Researcher: The target is a LuxR family transcriptional regulator from Sphingomonadaceae, possibly just one domain of it. Its site combines helices, neighbouring strands and loops, and the starting design is a 91-residue minibinder.

Target: MRRVGALSPLDAEASARLVGAADRDEFGTALLEIARSIAGIDEVFAYIVRDDGDPDVLVSQSVLDGVRERVSLYTNRFYRHDPAVRDIREIAPGDSFVQRISLRSIIPHDYRLHCFTEPGFAEKLTFGWRGEGYVLVASFYSANEPDREALGKLASLANLTLAALVRQHSPVDRNNAAKTIDARLRRSFPALSDREREVCALTIIGWSASKIAVKLAVSAGTVLTYRQRAYQKTGVASAMELVPSVLH

Starting design: MKKEIIKQLIKLTAEVLEELYKDGKIDKDDYDEFINNLLFNPDKVPFMAIEIGDDEYLVMVVFIGDSNTIYQLLFSVKDDKVTFKEVYITR

Folding the sequences together gives this model.
Amino acid sequence: MRRVGALSPLDAEASARLVGAADRDEFGTALLEIARSIAGIDEVFAYIVRDDGDPDVLVSQSVLDGVRERVSLYTNRFYRHDPAVRDIREIAPGDSFVQRISLRSIIPHDYRLHCFTEPGFAEKLTFGWRGEGYVLVASFYSANEPDREALGKLASLANLTLAALVRQHSPVDRNNAAKTIDARLRRSFPALSDREREVCALTIIGWSASKIAVKLAVSAGTVLTYRQRAYQKTGVASAMELVPSVLH
Amino acid sequence: MKKEIIKQLIKLTAEVLEELYKDGKIDKDDYDEFINNLLFNPDKVPFMAIEIGDDEYLVMVVFIGDSNTIYQLLFSVKDDKVTFKEVYITR
């Protein structure tokens, strides 16, 4: 998507509706209605693909009949003919991609016929993002090519959609955050004492000196002393300057 | 994206989240979750990059709190330098 204008947030009501959806059907309905409103989208389809796996459907909604059959044909037959598959297979962890795929660019006859010509789609926009061991994909199908402003809003919608889907499928274990940081600090800075490392880990996740003091059964002044010793040993001025060292 | 750009994005995102937390705009539990994911589960934090010109692109990242508050952070990347642009909060 080379000529997308400046990204802008979606309308607050639309964003809240999508994020607040109670289940996948409500999510899909909200997603389609928002996509229709901003860009004339007729069908939305989101899926997850594990490495070397087949697509697993997360969301499908359409203003057209036959979406269930169309999705089944795509996942069982046509996925491997989709130009997006190259990006899905090759994108590096943490990266995203955007593809604009027109009816005219699809060479495999049966894929073009069943997924574009019969439903009347001229184009699909595919947004993907690679997590660890999987790719999330959201596709938006339209009978008419969205204009530049609509493409910018679709990109914002796709990003919110992917974030919401990740949230639904990857609950966070908050109790492990400090332990993970502690282990990485141990590898990066073996000269830190156990207390210095522990204090840094808790500070990085946003605990106050007083909260850390309670947890460790020491005074807040002692916590500040451990912080300063750790900062001297690591050559930083704050715990946030340690963040690059605890990444991988 | 280049590793150096990803490192800048993570650092700037962490700084923005910390400022929002200090300003009372993110509660403690959400802040801990966002920071933990950003730093140690980056495969849970989608950065969406959209090209807007030669060697220039926008990057957006979204965090969603337990109360469904939405935090959208926008960055620009030009000449391998990341600049924070805006944060949008939807409650």

Modeller: All structures and outcomes here are computed, so any shift in binding is a prediction, with no measurement behind it.

Researcher: Take valine 62 to tryptophan, in the binder's second strand. The valine lies against the target's Asn159, Leu160 and Ala163. Which binds more strongly, mutant or starting design?

Modeller: The starting design, by far, in the prediction. Tryptophan hydrogen-bonds to Asn159 but loses Ala163, and the binder shifts. The ring is probably too bulky to sit against this helix.

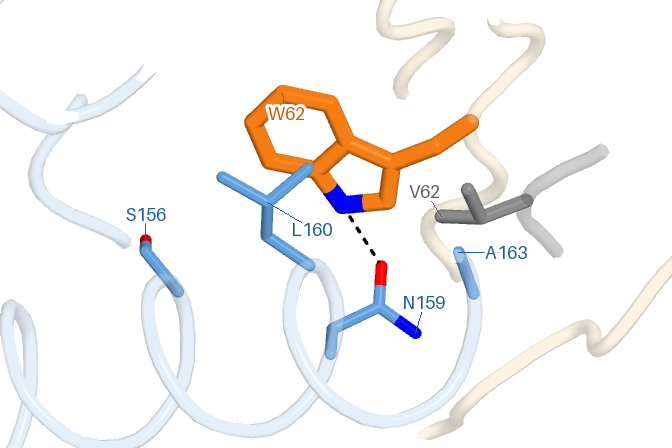
Valine 62 to tryptophan near the target's Asn159, Leu160 and Ala163, with the old side chain gray, the new one orange and target residues blue. Only one of the repeated predictions is pictured each time, with dashes for its possible hydrogen bonds; only those that persist from model to model count as bonds in the text.

Researcher: Asparagine 68, in the third strand, touches the target's Val19 and hydrogen-bonds to Arg167. How well does the binder do with isoleucine there?

Modeller: Probably far less well. No reliable pose emerges. Isoleucine's side chain cannot hydrogen-bond to the arginine, which may be the cost.

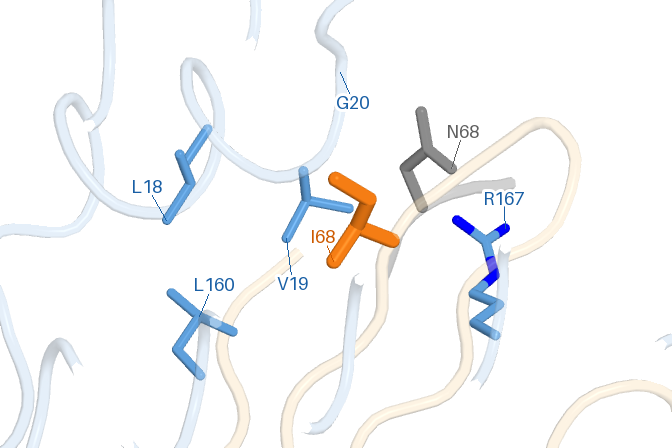
Asparagine 68 to isoleucine, overlaid on the earlier pose near the target's Val19 and Arg167.

Researcher: What affinity change is expected for methionine 60 to isoleucine? This second-strand residue meets the target's Leu7, Ser156 and Asn159.

Modeller: A predicted increase, making this mutant the current lead. Isoleucine rests on Ala155 and Ser156, with a backbone hydrogen bond to Asn159, and the binder's Phe47 settles onto the target's Gly94 and Asp95. A shorter, branched side chain may seat the strand better.

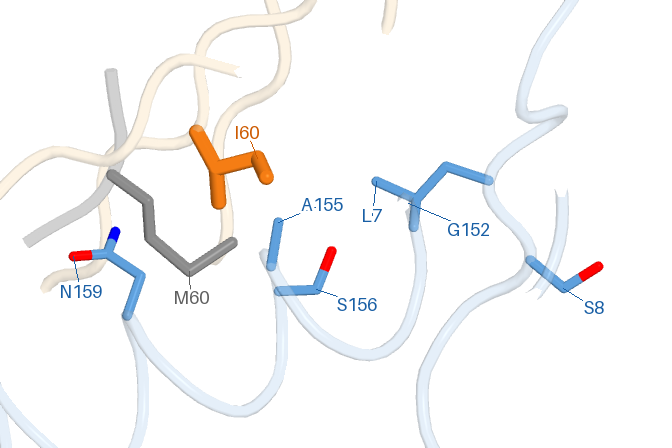
Methionine 60 to isoleucine near the target's Ala155, Ser156 and Asn159.

Researcher: Loop residue Phe47 also has a backbone hydrogen bond to the target's Ser96. Does phenylalanine 47 to methionine make a better or worse binder?

Modeller: A worse one, as modelled. The hydrogen bond survives, but the contacts with Gly94 and Asp95 go. A flat ring may cover that strand better than a flexible chain.

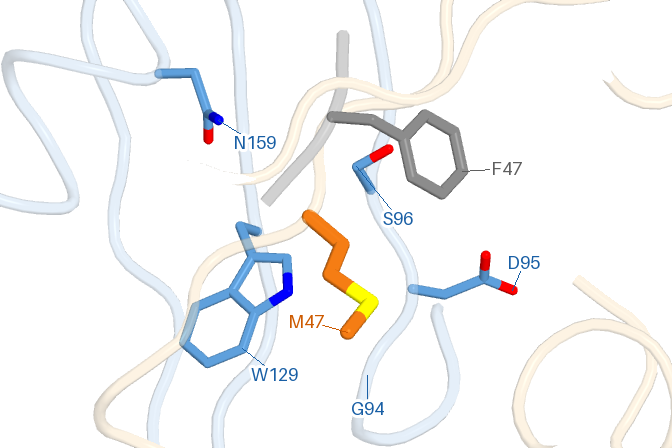
Phenylalanine 47 to methionine near the target's Gly94, Asp95 and Ser96.

Researcher: Lys44, in the same loop, only grazes the target's Trp129 and Val166. How does lysine 44 to phenylalanine rank against the current lead?

Modeller: The lead is predicted to bind far more strongly. The ring reaches Val166, Ser170 and Arg174, but the binder's Pro46 and Phe47 lose contacts. Accommodating it may displace the loop.

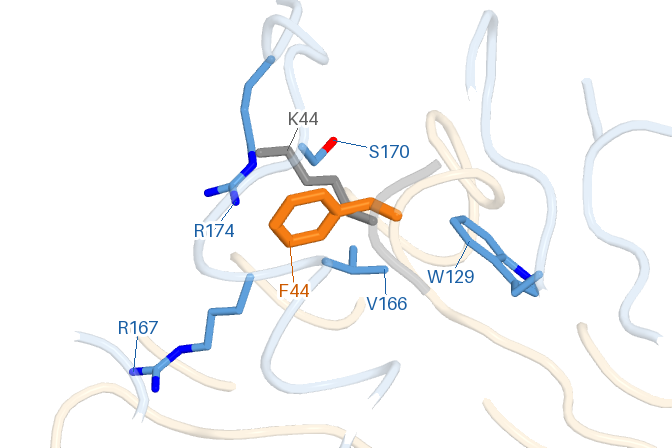
Lysine 44 to phenylalanine, with the old binder overlaid on the new pose, near the target's Val166, Ser170 and Arg174.

Researcher: Second-strand Leu58 touches the target's Leu7. How is binding after leucine 58 to tyrosine?

Modeller: Probably weaker. Tyrosine still meets only Leu7 while the pose moves, so the extra bulk seems to buy nothing.

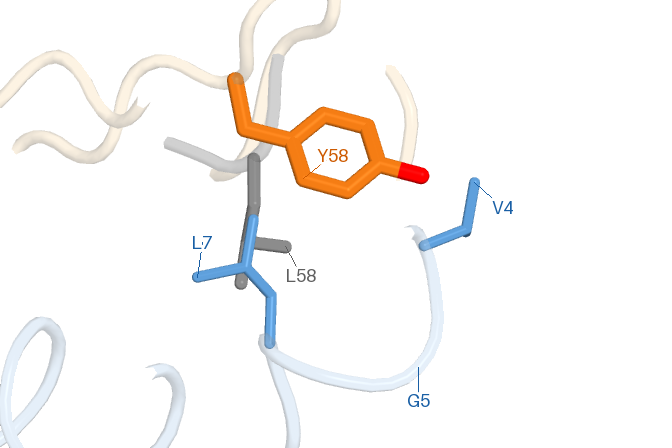
Leucine 58 to tyrosine near the target's Leu7.

Researcher: What do you expect from isoleucine 50 to phenylalanine? It sits in the first strand, against the target's Leu151 and Ala155.

Modeller: A decrease in predicted affinity. The ring keeps Ala155 and adds Val4, Val98 and Phe127, but leaves Leu151 and shifts the binder. More contacts need not mean a better fit.

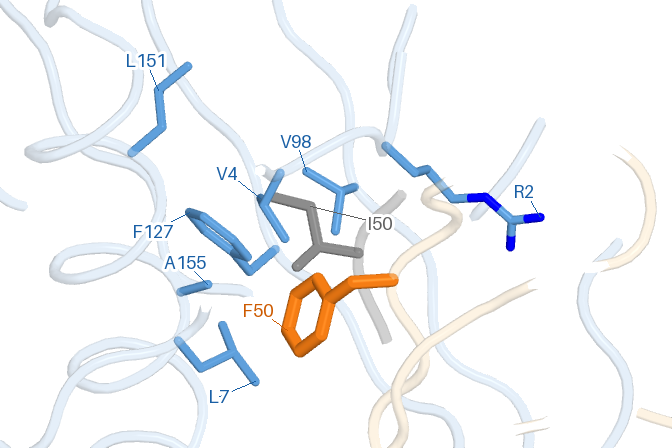
Isoleucine 50 to phenylalanine among the target's Val4, Val98, Phe127, Leu151 and Ala155.

Researcher: Loop residue Asp43 touches the target's Gly131 and like-charged Glu132, with a backbone hydrogen bond to Tyr134. Is aspartate 43 to tyrosine better or worse?

Modeller: Far worse, by prediction. It removes the charge repulsion and still touches Gly131 and Glu132, but the bond to Tyr134 disappears. The loop's shape may matter more than its charge.

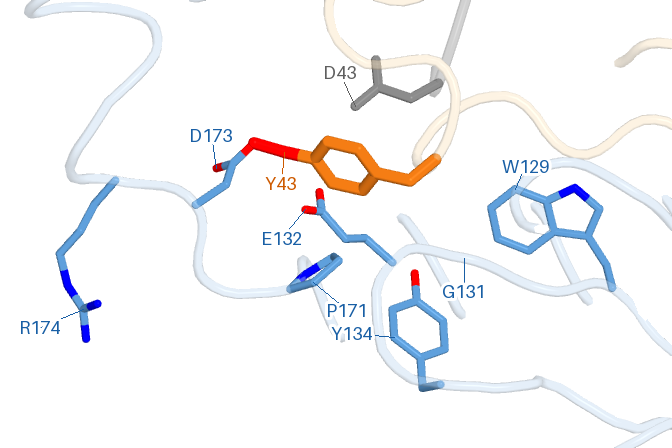
Aspartate 43 to tyrosine near the target's Gly131, Glu132 and Tyr134.

Researcher: Pro46 nestles against the target's Trp129, Leu162 and Ala163. Which is stronger, proline 46 to glutamine or the current lead?

Modeller: The lead, by a wide predicted margin. Glutamine keeps Trp129 and hydrogen-bonds to the backbone of Arg130, but loses Leu162 and Ala163. Proline likely both stiffens the loop and fills a nonpolar recess.

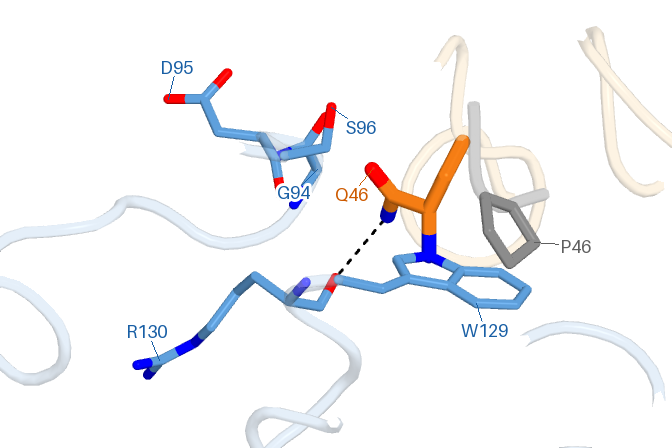
Proline 46 to glutamine, with the old binder overlaid on the new pose, near the target's Trp129 and Arg130.

Researcher: Val62 still faces the target's Asn159, Leu160 and Ala163. How is binding after valine 62 to threonine?

Modeller: Probably better, and this becomes the current lead, retaining Ile60. Threonine keeps Leu160 and Ala163 and hydrogen-bonds to Asn159. The binder's Gln72 gains a hydrogen bond to the target's Ser156 backbone, though Ile60 loses its own to Asn159. Tryptophan also bonded to Asn159, so the advantage seems to be adding polarity at valine's size.

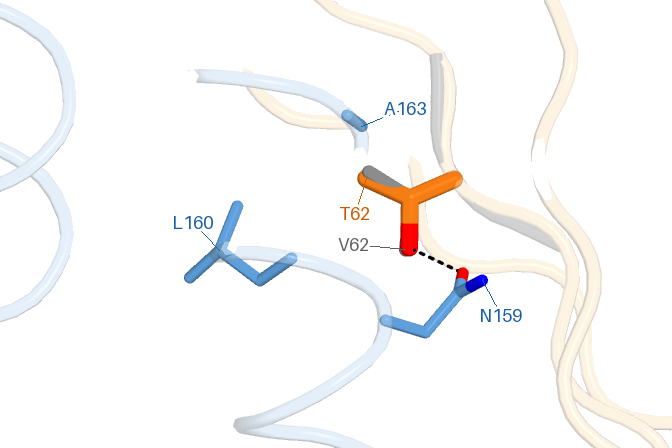
Valine 62 to threonine, with the old binder overlaid on the new pose, near the target's Asn159, Leu160 and Ala163.

Researcher: Second-strand Ile64 contacts the target's Val19, Ala163, Ala164 and Arg167. What is expected for isoleucine 64 to aspartate?

Modeller: A large drop in predicted affinity, with no dependable pose. Despite the nearby arginine, burying a charge in this mostly nonpolar patch is probably costly.

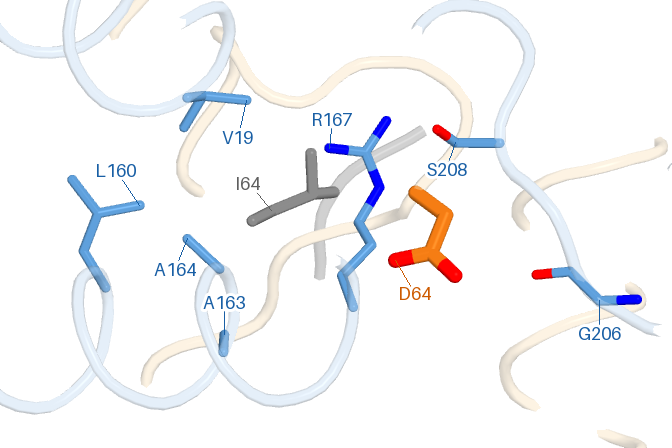
Isoleucine 64 to aspartate, overlaid on the earlier pose near the target's Val19, Ala163, Ala164 and Arg167.

Researcher: Asp29, in the binder's second helix, has no lasting contact with the target. Does aspartate 29 to leucine help or hurt?

Modeller: It is predicted to hurt. Leucine makes no lasting contact either, though the pose moves. The contacts don't explain this one.

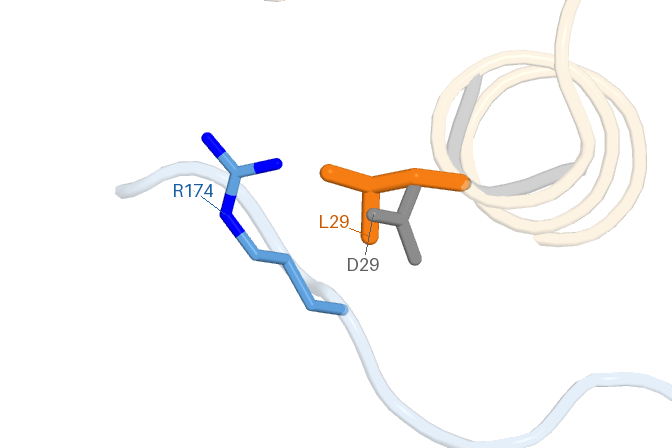
Aspartate 29 to leucine, with the old binder overlaid on the new pose and the target's Arg174 drawn.

Researcher: Third-strand Ile70 rests on the target's Ser15, Val19 and Leu160. How does isoleucine 70 to tryptophan rank?

Modeller: Below the current lead in predicted binding. Tryptophan trades Val19 for Leu10, and the binder's Ile50 comes off the target's Leu151. The large ring may tilt the sheet.

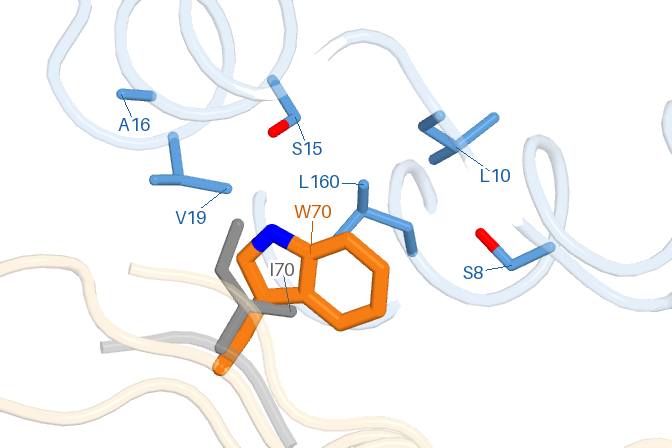
Isoleucine 70 to tryptophan near the target's Leu10, Ser15, Val19 and Leu160.

Researcher: Gly65, in the second strand, has a backbone hydrogen bond to the target's Arg167. How is binding after glycine 65 to serine?

Modeller: Probably about the same, so the lead keeps glycine. The bond persists, and serine adds no contact.

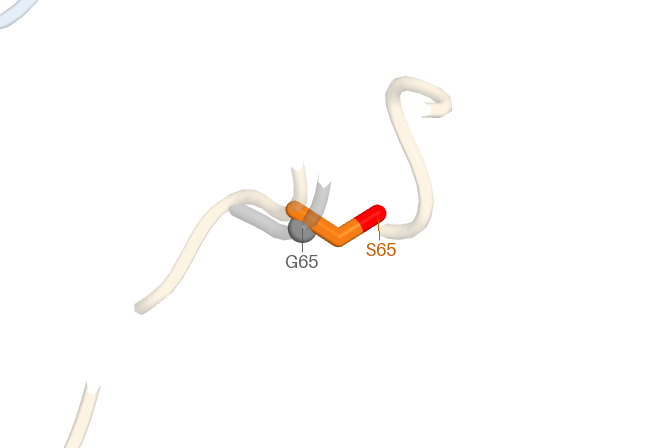
Glycine 65 to serine, with the old binder overlaid on the new pose and no target residue near enough to draw.

Researcher: What about isoleucine 64 to glutamate, again facing the target's Val19, Ala163, Ala164 and Arg167?

Modeller: Expected affinity falls sharply, and the pose is uncertain. Extra reach does not rescue an acid, which suggests this patch needs nonpolar cover.

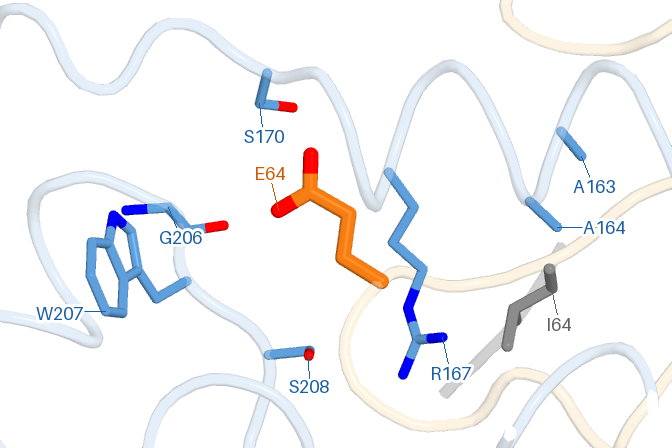
Isoleucine 64 to glutamate, overlaid on the earlier pose near the target's Ala163, Ala164 and Arg167.

Researcher: Second-helix Lys28 makes no persistent target contact. Is lysine 28 to alanine better or worse?

Modeller: Neither; predicted binding is comparable, and lysine stays. Alanine doesn't engage the target either. The binder's Phe47 loses the target's Gly94 and Asp95 here too, so that loss alone is a weak explanation for other mutants' setbacks.

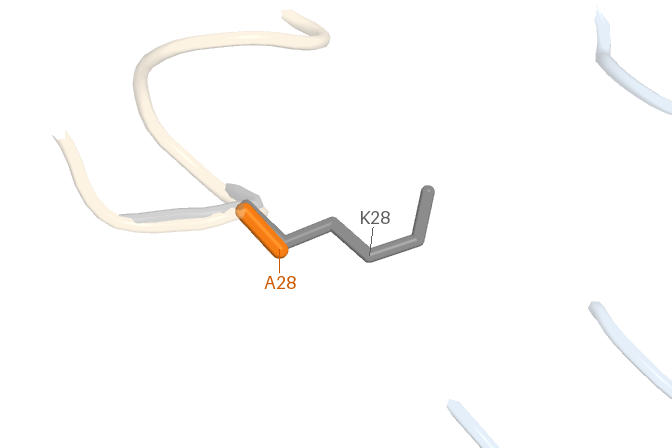
Lysine 28 to alanine, with the old binder overlaid on the new pose and no target residue near enough to draw.

Researcher: Which design is best overall?

Modeller: The one carrying methionine 60 to isoleucine and valine 62 to threonine. It is predicted to bind far better than the start, with a confidently modelled interface.

Final design: MKKEIIKQLIKLTAEVLEELYKDGKIDKDDYDEFINNLLFNPDKVPFMAIEIGDDEYLVIVTFIGDSNTIYQLLFSVKDDKVTFKEVYITR

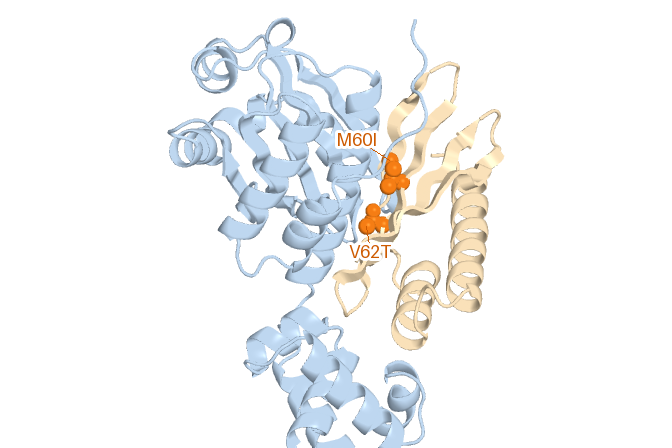
The final complex, target pale blue and binder pale orange, with the changed side chains as orange spheres.

Researcher: So what does this target want from a binder?

Modeller: The predictions favor compact side chains along the target's helix from Leu151 to Arg167: isoleucine at binder positions 50, 60, 64 and 70, a small hydrogen-bonding threonine at 62 for the target's Asn159, and asparagine at 68 for its Arg167. In the binder's loop, they favor keeping Asp43, Lys44, a rigid Pro46 against the target's Trp129 and an aromatic Phe47 along its strand at Ser96. They disfavor acids at binder position 64 and new aromatic rings at 43, 44, 50, 58, 62 and 70, even where those add contacts.